Client: How does a binder cover a surface where aromatic rings lie among charged and polar groups? That is the problem at this site on nitrogen regulation protein NR(I) from Symmachiella dynata.

The target sequence: MSMKPFCDRADTLIANYNTQHTVLIIDDDPDITLCLEMVLANYDVNVIRDYGGHFGAWDAAQNTPDVIITDIAMPNGDGQLVLQSVKSEQQTADIPVLVLTGQRDESLASQLRQLGAACILYKPVHYQSLLNEILKHVPLRKLHGAMANSNRT

The starting 68-residue minibinder: MDLFFRIMDAIARLVDEELERSGLPANSRAGQKFYNEALRGGKEIFHEIWKSASREELERLYEALRRA

Computed backbone of the complex, before any changes:
């Protein structure tokens, strides 16, 4: 009993030290997804970009990202789909979802918090502030030298 | 949902097979870039189909992807 938990914990610590984290960004505006990806290029992170809620929900299920950033006001009306889908499934319910919105509507904000949004941020986006919010939820390792250059490719 | 996800699963399997044929290691930056770019291409094609296709057409798409 005690030896197995120790071995599992050691494997987890080794995996966390060497495991690249994943950030999922869902927004139909390429300026937002590309700019955040560029800011994240200084970190050891796998970035997945999606332009719709159905694709985002699929990627959340497939990749179990460490954090999801999603726009709510996407053209197909599927903006809340990601939040609802992620929070309703046991394997993904604990993934923090950060919502970007251009709507400063407290009733909407309250609904999103009740659905489980970890944070609501308002457009226009201050990318350093968004990065700081991401870092509260996932311990991204900042890259130095040669590894930072490889993220750029 | 189930049909959308089944089609996406089939697309992802085909992308995994292309990555394997490319010789790029899956756990490398180049392999991850290859996978992400190929999957994005498949998503864009599927998105255009998804917007207007009937359920019957989507089921035929799934079967074709599954057998590829």
């Amino acid at each position: 009993m005690s030896m197995k938990p120790f071995c599992d914990r050691a494997d987890t610590l080794i995996a966390n030290y060497n495991t690249q984290h994943t950030v999922l960004i869902i927004d139909d505006d390429p300026d937002i997804t590309l700019c955040l990806e560029m800011v994240l290029a200084n970190y050891d992170v796998n970035v997945i970009r999606d332009y719709g809620g159905h694709f985002g929900a699929w990627d959340a299920a497939q990749n179990t990202p460490d954090v999801i950033i999603t726009d709510i006001a996407m053209p197909n009306g599927d903006g809340q789909l990601v939040l609802q889908s992620v929070k309703s499934e046991q394997q993904t319910a604990d993934i923090p979802v950060l919502v970007l919105t251009g709507q400063r509507d407290e009733s909407l904000a309250s609904q999103l918090r009740q659905l489980g949004a970890a944070c609501i941020l308002y457009k226009p986006v201050h990318y350093q502030s968004l990065l700081n919010e991401i870092l509260k939820h996932v311990p991204l390792r900042k890259l130095h030298g040669a590894m930072a250059n490889s993220n750029r490719t | 949902m189930d049909l959308f996800f089944r089609i996406m699963d089939a697309i992802a399997r085909l992308v995994d097979e292309e990555l394997e044929r490319s010789g790029l290691p899956a756990n490398s930056r180049a392999g991850q870039k290859f996978y992400n770019e190929a999957l994005r291409g498949g998503k864009e094609i599927f998105h255009e189909i998804w917007k207007s296709a009937s359920r019957e057409e989507l089921e035929r798409l799934y079967e074709a992807l599954r057998r590829a």

Consultant: It has to shield the rings from water without stranding the polar groups. Every structure and outcome here is a computational prediction, not a measurement.

Client: Each mutant is made from the best binder so far, the incumbent. The binder's Gln32, in helix 2, grazes target Gln20 and Asn46. How would you categorise Gln32→Leu?

Consultant: Affinity-enhancing, by prediction, so it becomes the incumbent. The pose shifts, yet Leu32 finds no steady partner, and the contacts leave the gain unexplained.

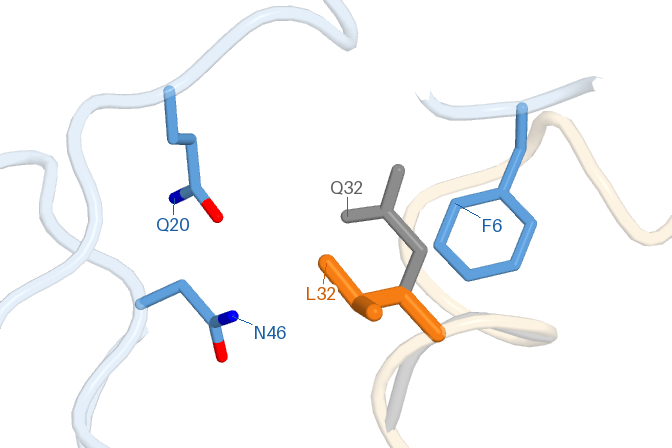
Gln32→Leu near target Phe6, Gln20 and Asn46, with the old side chain gray and overlaid on the new pose, the new one orange and target residues blue. Throughout, dashed lines are the polar contacts of just the one model drawn; a bond that most other predictions lack is treated as absent in the text.

Client: In helix 2, Arg29 brushes target Tyr17, Met147 and Ser150, while Lys33 rests on target Thr153. What happens to binding with Arg29→Thr/Lys33→Arg?

Consultant: It likely goes down. The binder moves, Thr29 loses touch, and Arg33 only skims target Ser150, Asn151 and Thr153. Either swap could loosen the hold on the target's tail.

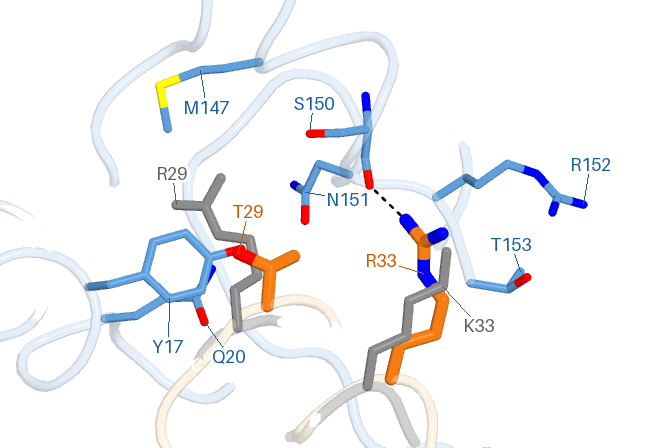
Arg29→Thr/Lys33→Arg near target Tyr17, Met147, Ser150 and Thr153.

Client: The binder's Leu32 has no lasting target contact. Is Leu32→Met a gain-of-binding mutant?

Consultant: No, it is predicted to lose binding. The pose changes and Met32 has no steady partner either. The contacts give no reason, but being hydrophobic seems insufficient here.

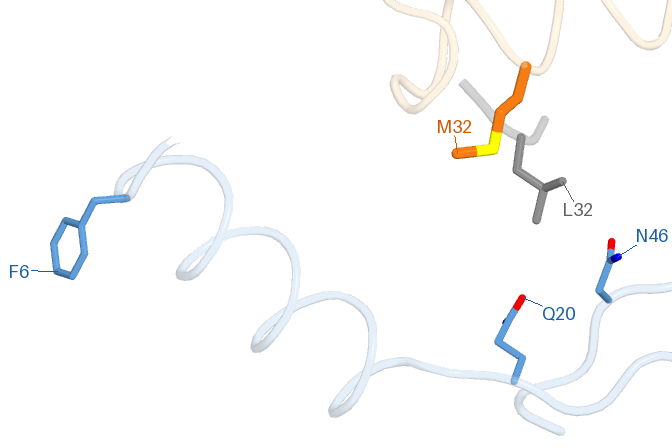
Leu32→Met near target Phe6, Gln20 and Asn46.

Client: Phe4 in helix 1 lies against target His54 and Phe55; the binder's loop residue Ser28 has no regular partner. Weaker or stronger with Phe4→Met/Ser28→Ala?

Consultant: Much weaker, as modelled, with no reliable pose to inspect. I suspect the loss of ring-against-ring packing, though the loop swap may contribute.

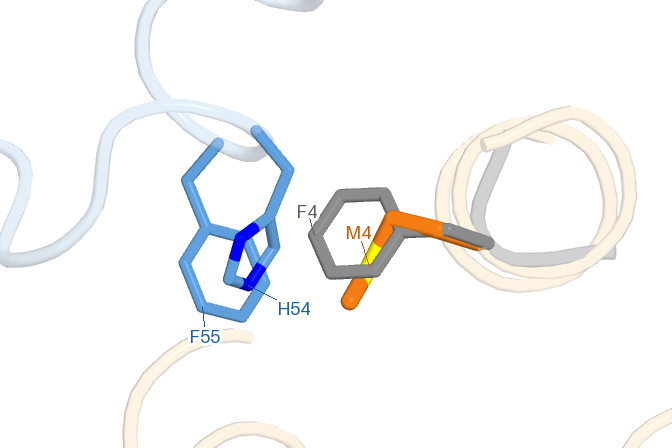
Phe4→Met near target His54 and Phe55.

Client: Phe5 in helix 1 covers target Ala57 and Trp58, while Leu32 lacks a steady contact. Would Phe5→Lys/Leu32→Phe be preferred over the incumbent?

Consultant: No, they are predicted to bind about equally, so the incumbent stays. In a shifted pose, Lys5 hardly reaches Trp58, while Phe32 lies on the target's strand at Asn46, Val47 and Ile48. Binder Glu44 gains target Tyr51, but binder Met1 and Trp50 leave target Leu81 and His54. Gains and losses may cancel.

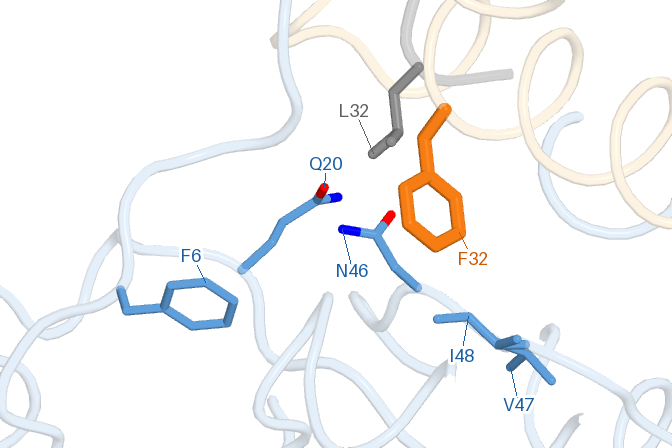
Leu32→Phe near target Asn46, Val47 and Ile48.

Client: With the binder's Phe5 on target Ala57 and Trp58, and its Lys33 on target Thr153, would Phe5→Ile/Lys33→Leu hurt?

Consultant: Yes, it's predicted to hurt badly. The binder shifts, Ile5 scarcely meets Trp58, and Leu33 has no stable contact. Although Leu32 picks up target Tyr17, weakening two separate holds probably costs more.

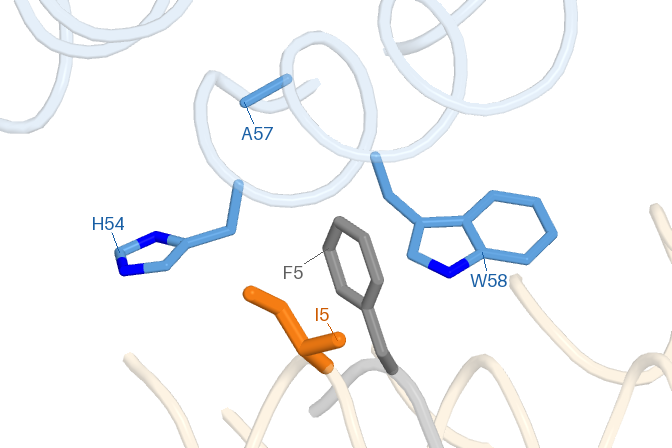
Phe5→Ile near target His54, Ala57 and Trp58.

Client: Asp9 in helix 1 hydrogen-bonds to target Trp58, and His47 in helix 2 leans on target Phe55. Which category fits Asp9→Ile/His47→Trp?

Consultant: Strongly affinity-reducing in the prediction, and no trustworthy pose emerges. Isoleucine's side chain cannot hydrogen-bond and tryptophan may crowd Phe55, but I cannot separate the two.

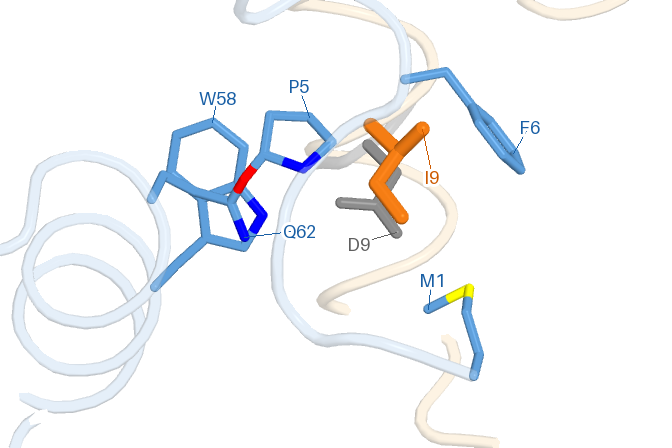
Asp9→Ile near target Trp58 and Gln62.

Client: Ala12 in helix 1 sits against target Trp58. What does Ala12→Arg do to binding?

Consultant: It likely goes down. Arg12 keeps the Trp58 contact and adds a hydrogen bond to target Gln62, but the pose moves. Perhaps accommodating the long side chain costs more than the bond returns.

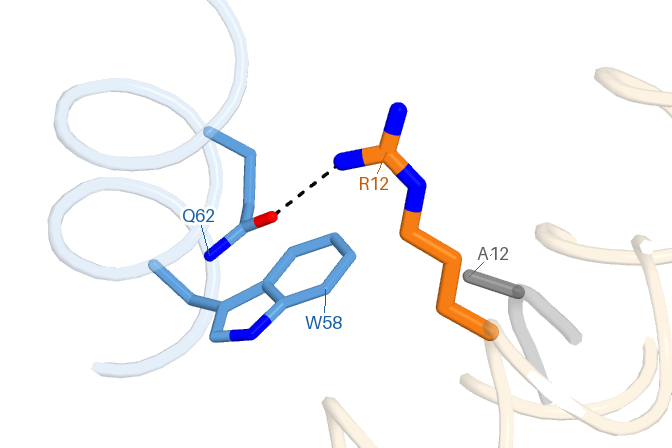
Ala12→Arg near target Trp58 and Gln62.

Client: Binder Ala12 touches target Trp58, and Arg40 in helix 2 sits close to the like-charged target Arg49. Should Ala12→Arg/Arg40→Leu count as a gain?

Consultant: Yes, it gains predicted binding, and both swaps enter the incumbent. Arg12 again meets Trp58 and Gln62, while Leu40 nestles against target Arg49 and Tyr51. New hydrogen bonds join binder Arg29 to target Asn151, binder Lys43 to the Arg49 backbone, and binder Glu44 to Tyr51. Since Arg12 alone fares worse, I infer that replacing repulsion with nonpolar packing at 40 makes the difference, alone or in concert with Arg12.

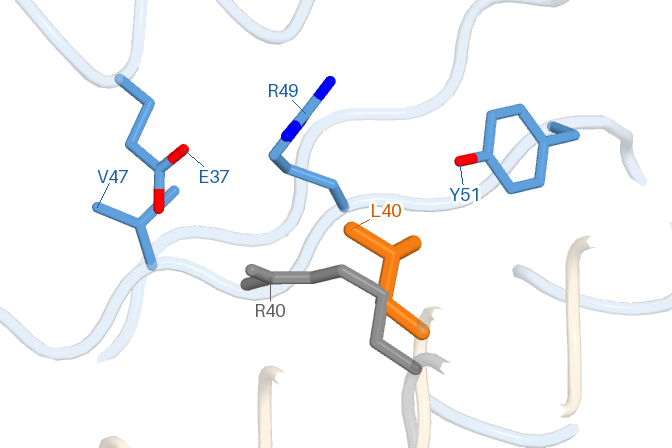
Arg40→Leu near target Val47, Arg49 and Tyr51.

Client: The binder's Leu40 rests on target Arg49 and Tyr51. Is Leu40→Gln weaker or stronger?

Consultant: Weaker, the prediction says. Gln40 hydrogen-bonds to Tyr51 and the Arg49 backbone, but binder Lys43 loses its own bond to that backbone, and binder Lys33 leaves target Thr153. Removing the charge seems only part of the story; this spot appears to favor a nonpolar side chain.

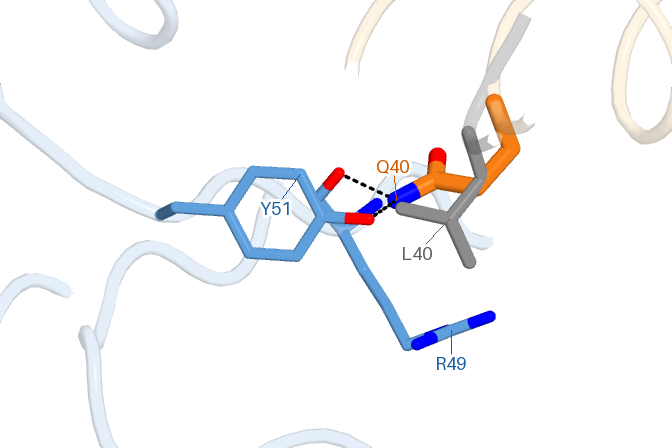
Leu40→Gln near target Arg49 and Tyr51.

Client: Binder Ser28 has no steady partner, while Lys33 lies on target Thr153 and hydrogen-bonds to its backbone. Would you prefer Ser28→Asn/Lys33→Arg to the incumbent?

Consultant: No, the incumbent is expected to bind better. Asn28 just brushes target Asn16, and Arg33 target Asn151. Arginine keeps the charge but may fit the tail poorly, although it never appears without another swap.

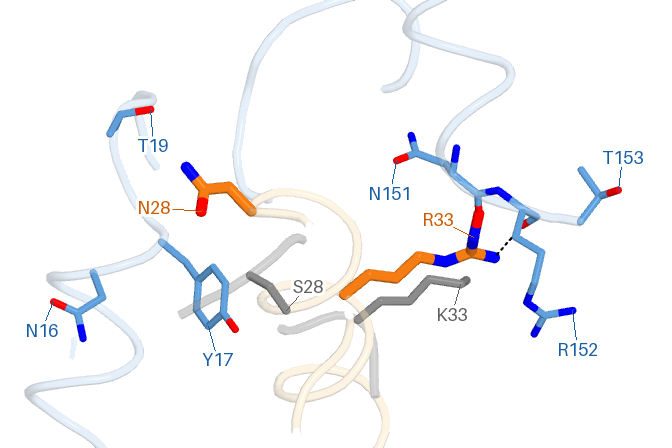
Ser28→Asn/Lys33→Arg near target Asn16, Asn151 and Thr153.

Client: Binder Arg12 contacts target Trp58 and Gln62, and Leu40 covers target Arg49 and Tyr51. Would Arg12→Glu/Leu40→Arg hurt how it sticks?

Consultant: Yes, the predicted damage is large, and the pose becomes uncertain. Arg40 presumably restores the repulsion, while Glu12 brings negative charge toward a helix bearing target Asp59. Either could matter.

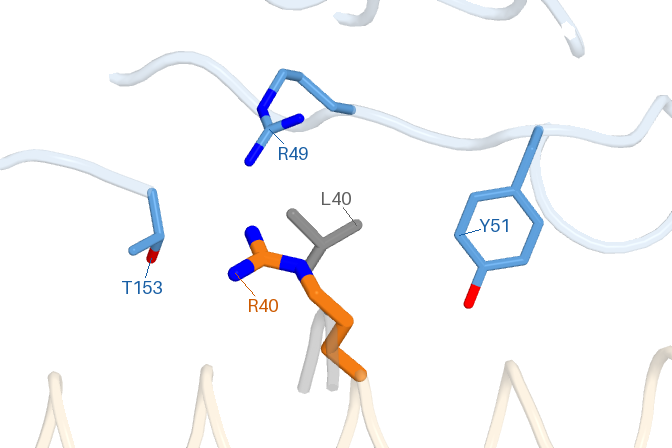
Leu40→Arg near target Arg49 and Tyr51.

Client: The binder's Glu44, in helix 2, both lies against target Tyr51 and hydrogen-bonds to it. How do you classify Glu44→Asp?

Consultant: As sharply affinity-reducing, by computation. The binder's new aspartate still touches Tyr51 but makes no hydrogen bond, and binder Lys43 loses the target's Arg49 backbone. With the charge unchanged, the missing methylene suggests that reach matters.

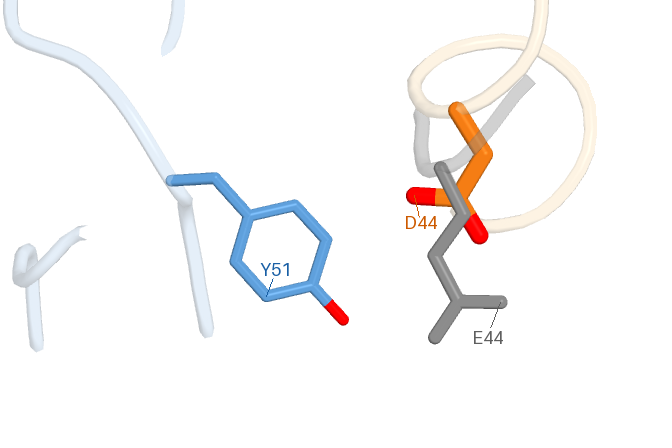
Glu44→Asp near target Tyr51.

Client: Met1, at the binder's tip, touches target His54 and Leu81. Its Arg29 forms a salt bridge with target Asp44 and a hydrogen bond with target Asn151. Where does binding go with Met1→His/Arg29→Leu?

Consultant: It likely drops a long way. Neither new residue holds a target contact, and binder Lys43 loses its backbone bond. Leucine cannot replace a salt bridge, which is a plausible cause, but His1 may share the blame.

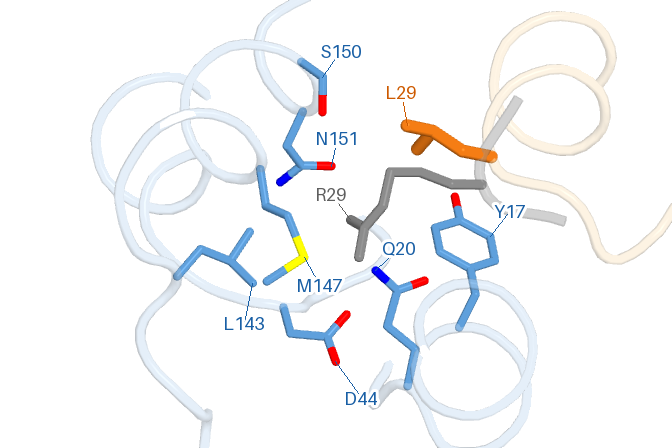
Arg29→Leu near target Gln20, Asp44 and Asn151.

Client: The binder's Phe4 sits against target His54 and Phe55. Does Phe4→Ala gain binding?

Consultant: No, it is predicted to lose a great deal, with no dependable pose. This lone swap points to the ring itself: a methyl probably cannot fill its space, and the methionine mutant fits that reading.

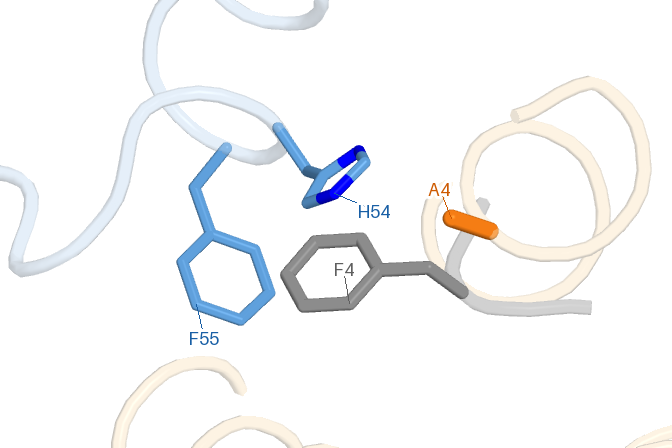
Phe4→Ala near target His54 and Phe55.

Client: Binder Met1 touches target His54 and Leu81, and Glu37 in helix 2 grazes target Thr153. Weaker or stronger with Met1→Thr/Glu37→Arg?

Consultant: Stronger in the model, so this is the new incumbent. Thr1 only skims His54, and Arg37 only skims Thr153. Binder Lys33 moves from Thr153 onto target Asn151, to which binder Arg29 no longer hydrogen-bonds. These contacts don't explain the gain, and neither swap can take sole credit.

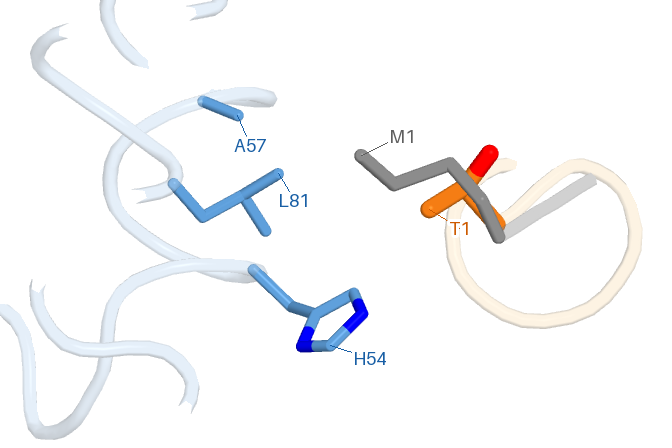
Met1→Thr near target His54, Ala57 and Leu81.

Client: In helix 2, Asn36 hydrogen-bonds to target Asn46, and Arg37 lightly touches target Thr153. Would Asn36→Ala/Arg37→Lys be preferred for engaging the target?

Consultant: No, the incumbent is predicted to bind far better. Neither replacement keeps a steady contact. The pose shifts, binder Leu32 leaves Asn46, and binder Arg29 loses its salt bridge to target Asp44, though it also escapes target Arg141. The Asn36 bond may hold this stretch in register, but Lys37 could contribute too.

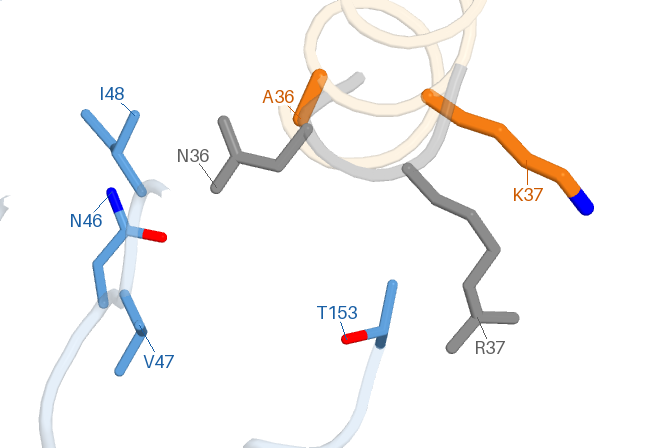
Asn36→Ala/Arg37→Lys near target Asn46 and Thr153.

Client: Which design comes out best overall?

Consultant: The one carrying Met1→Thr/Ala12→Arg/Gln32→Leu/Glu37→Arg/Arg40→Leu. It is predicted to bind far better than the start, with a confidently modelled interface.

Its sequence: TDLFFRIMDAIRRLVDEELERSGLPANSRAGLKFYNRALLGGKEIFHEIWKSASREELERLYEALRRA

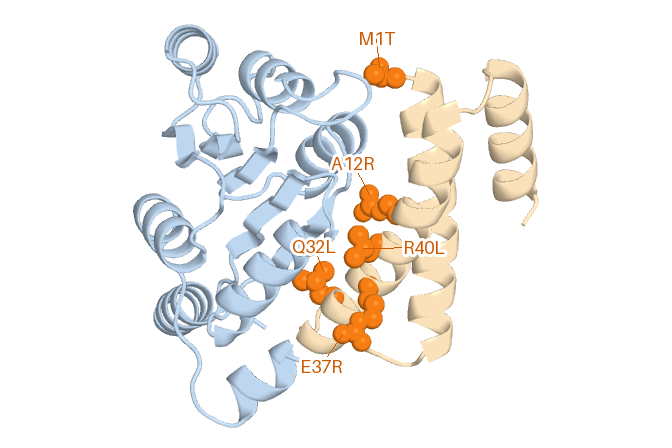
The final complex, with the target pale blue, the binder pale orange and side chains that differ from the start as orange spheres.

Client: So what does this target want from a binder?

Consultant: The predictions favor nonpolar cover for the target's His54, Phe55 and Trp58. The binder's aromatic Phe4 has the clearest support, with Phe5, Met8, Leu39, Phe46, His47 and Trp50 around it. Binder Asp9 hydrogen-bonds to Trp58 at the rim, beside Arg12, which is favored only in the company of Leu40.

Along the target's strand, they favor leucine at binder position 40, against Arg49 and Tyr51, and glutamate's length at 44. Binder Lys43 bridges target Asp50 and Asp59 and bonds to the Arg49 backbone. Further along, the binder keeps Asn36 and Leu32 at target Asn46, Arg29 at target Asp44, and Lys33 at the tail, though support for 29, 33 and 36 comes only from paired swaps.

They disfavor shrinking the binder's Phe4, shortening its Glu44, and putting a positive or polar side chain at 40. Added hydrogen bonds alone are a poor guide, since predicted binding can fall when they come with a shifted pose or lost contacts elsewhere.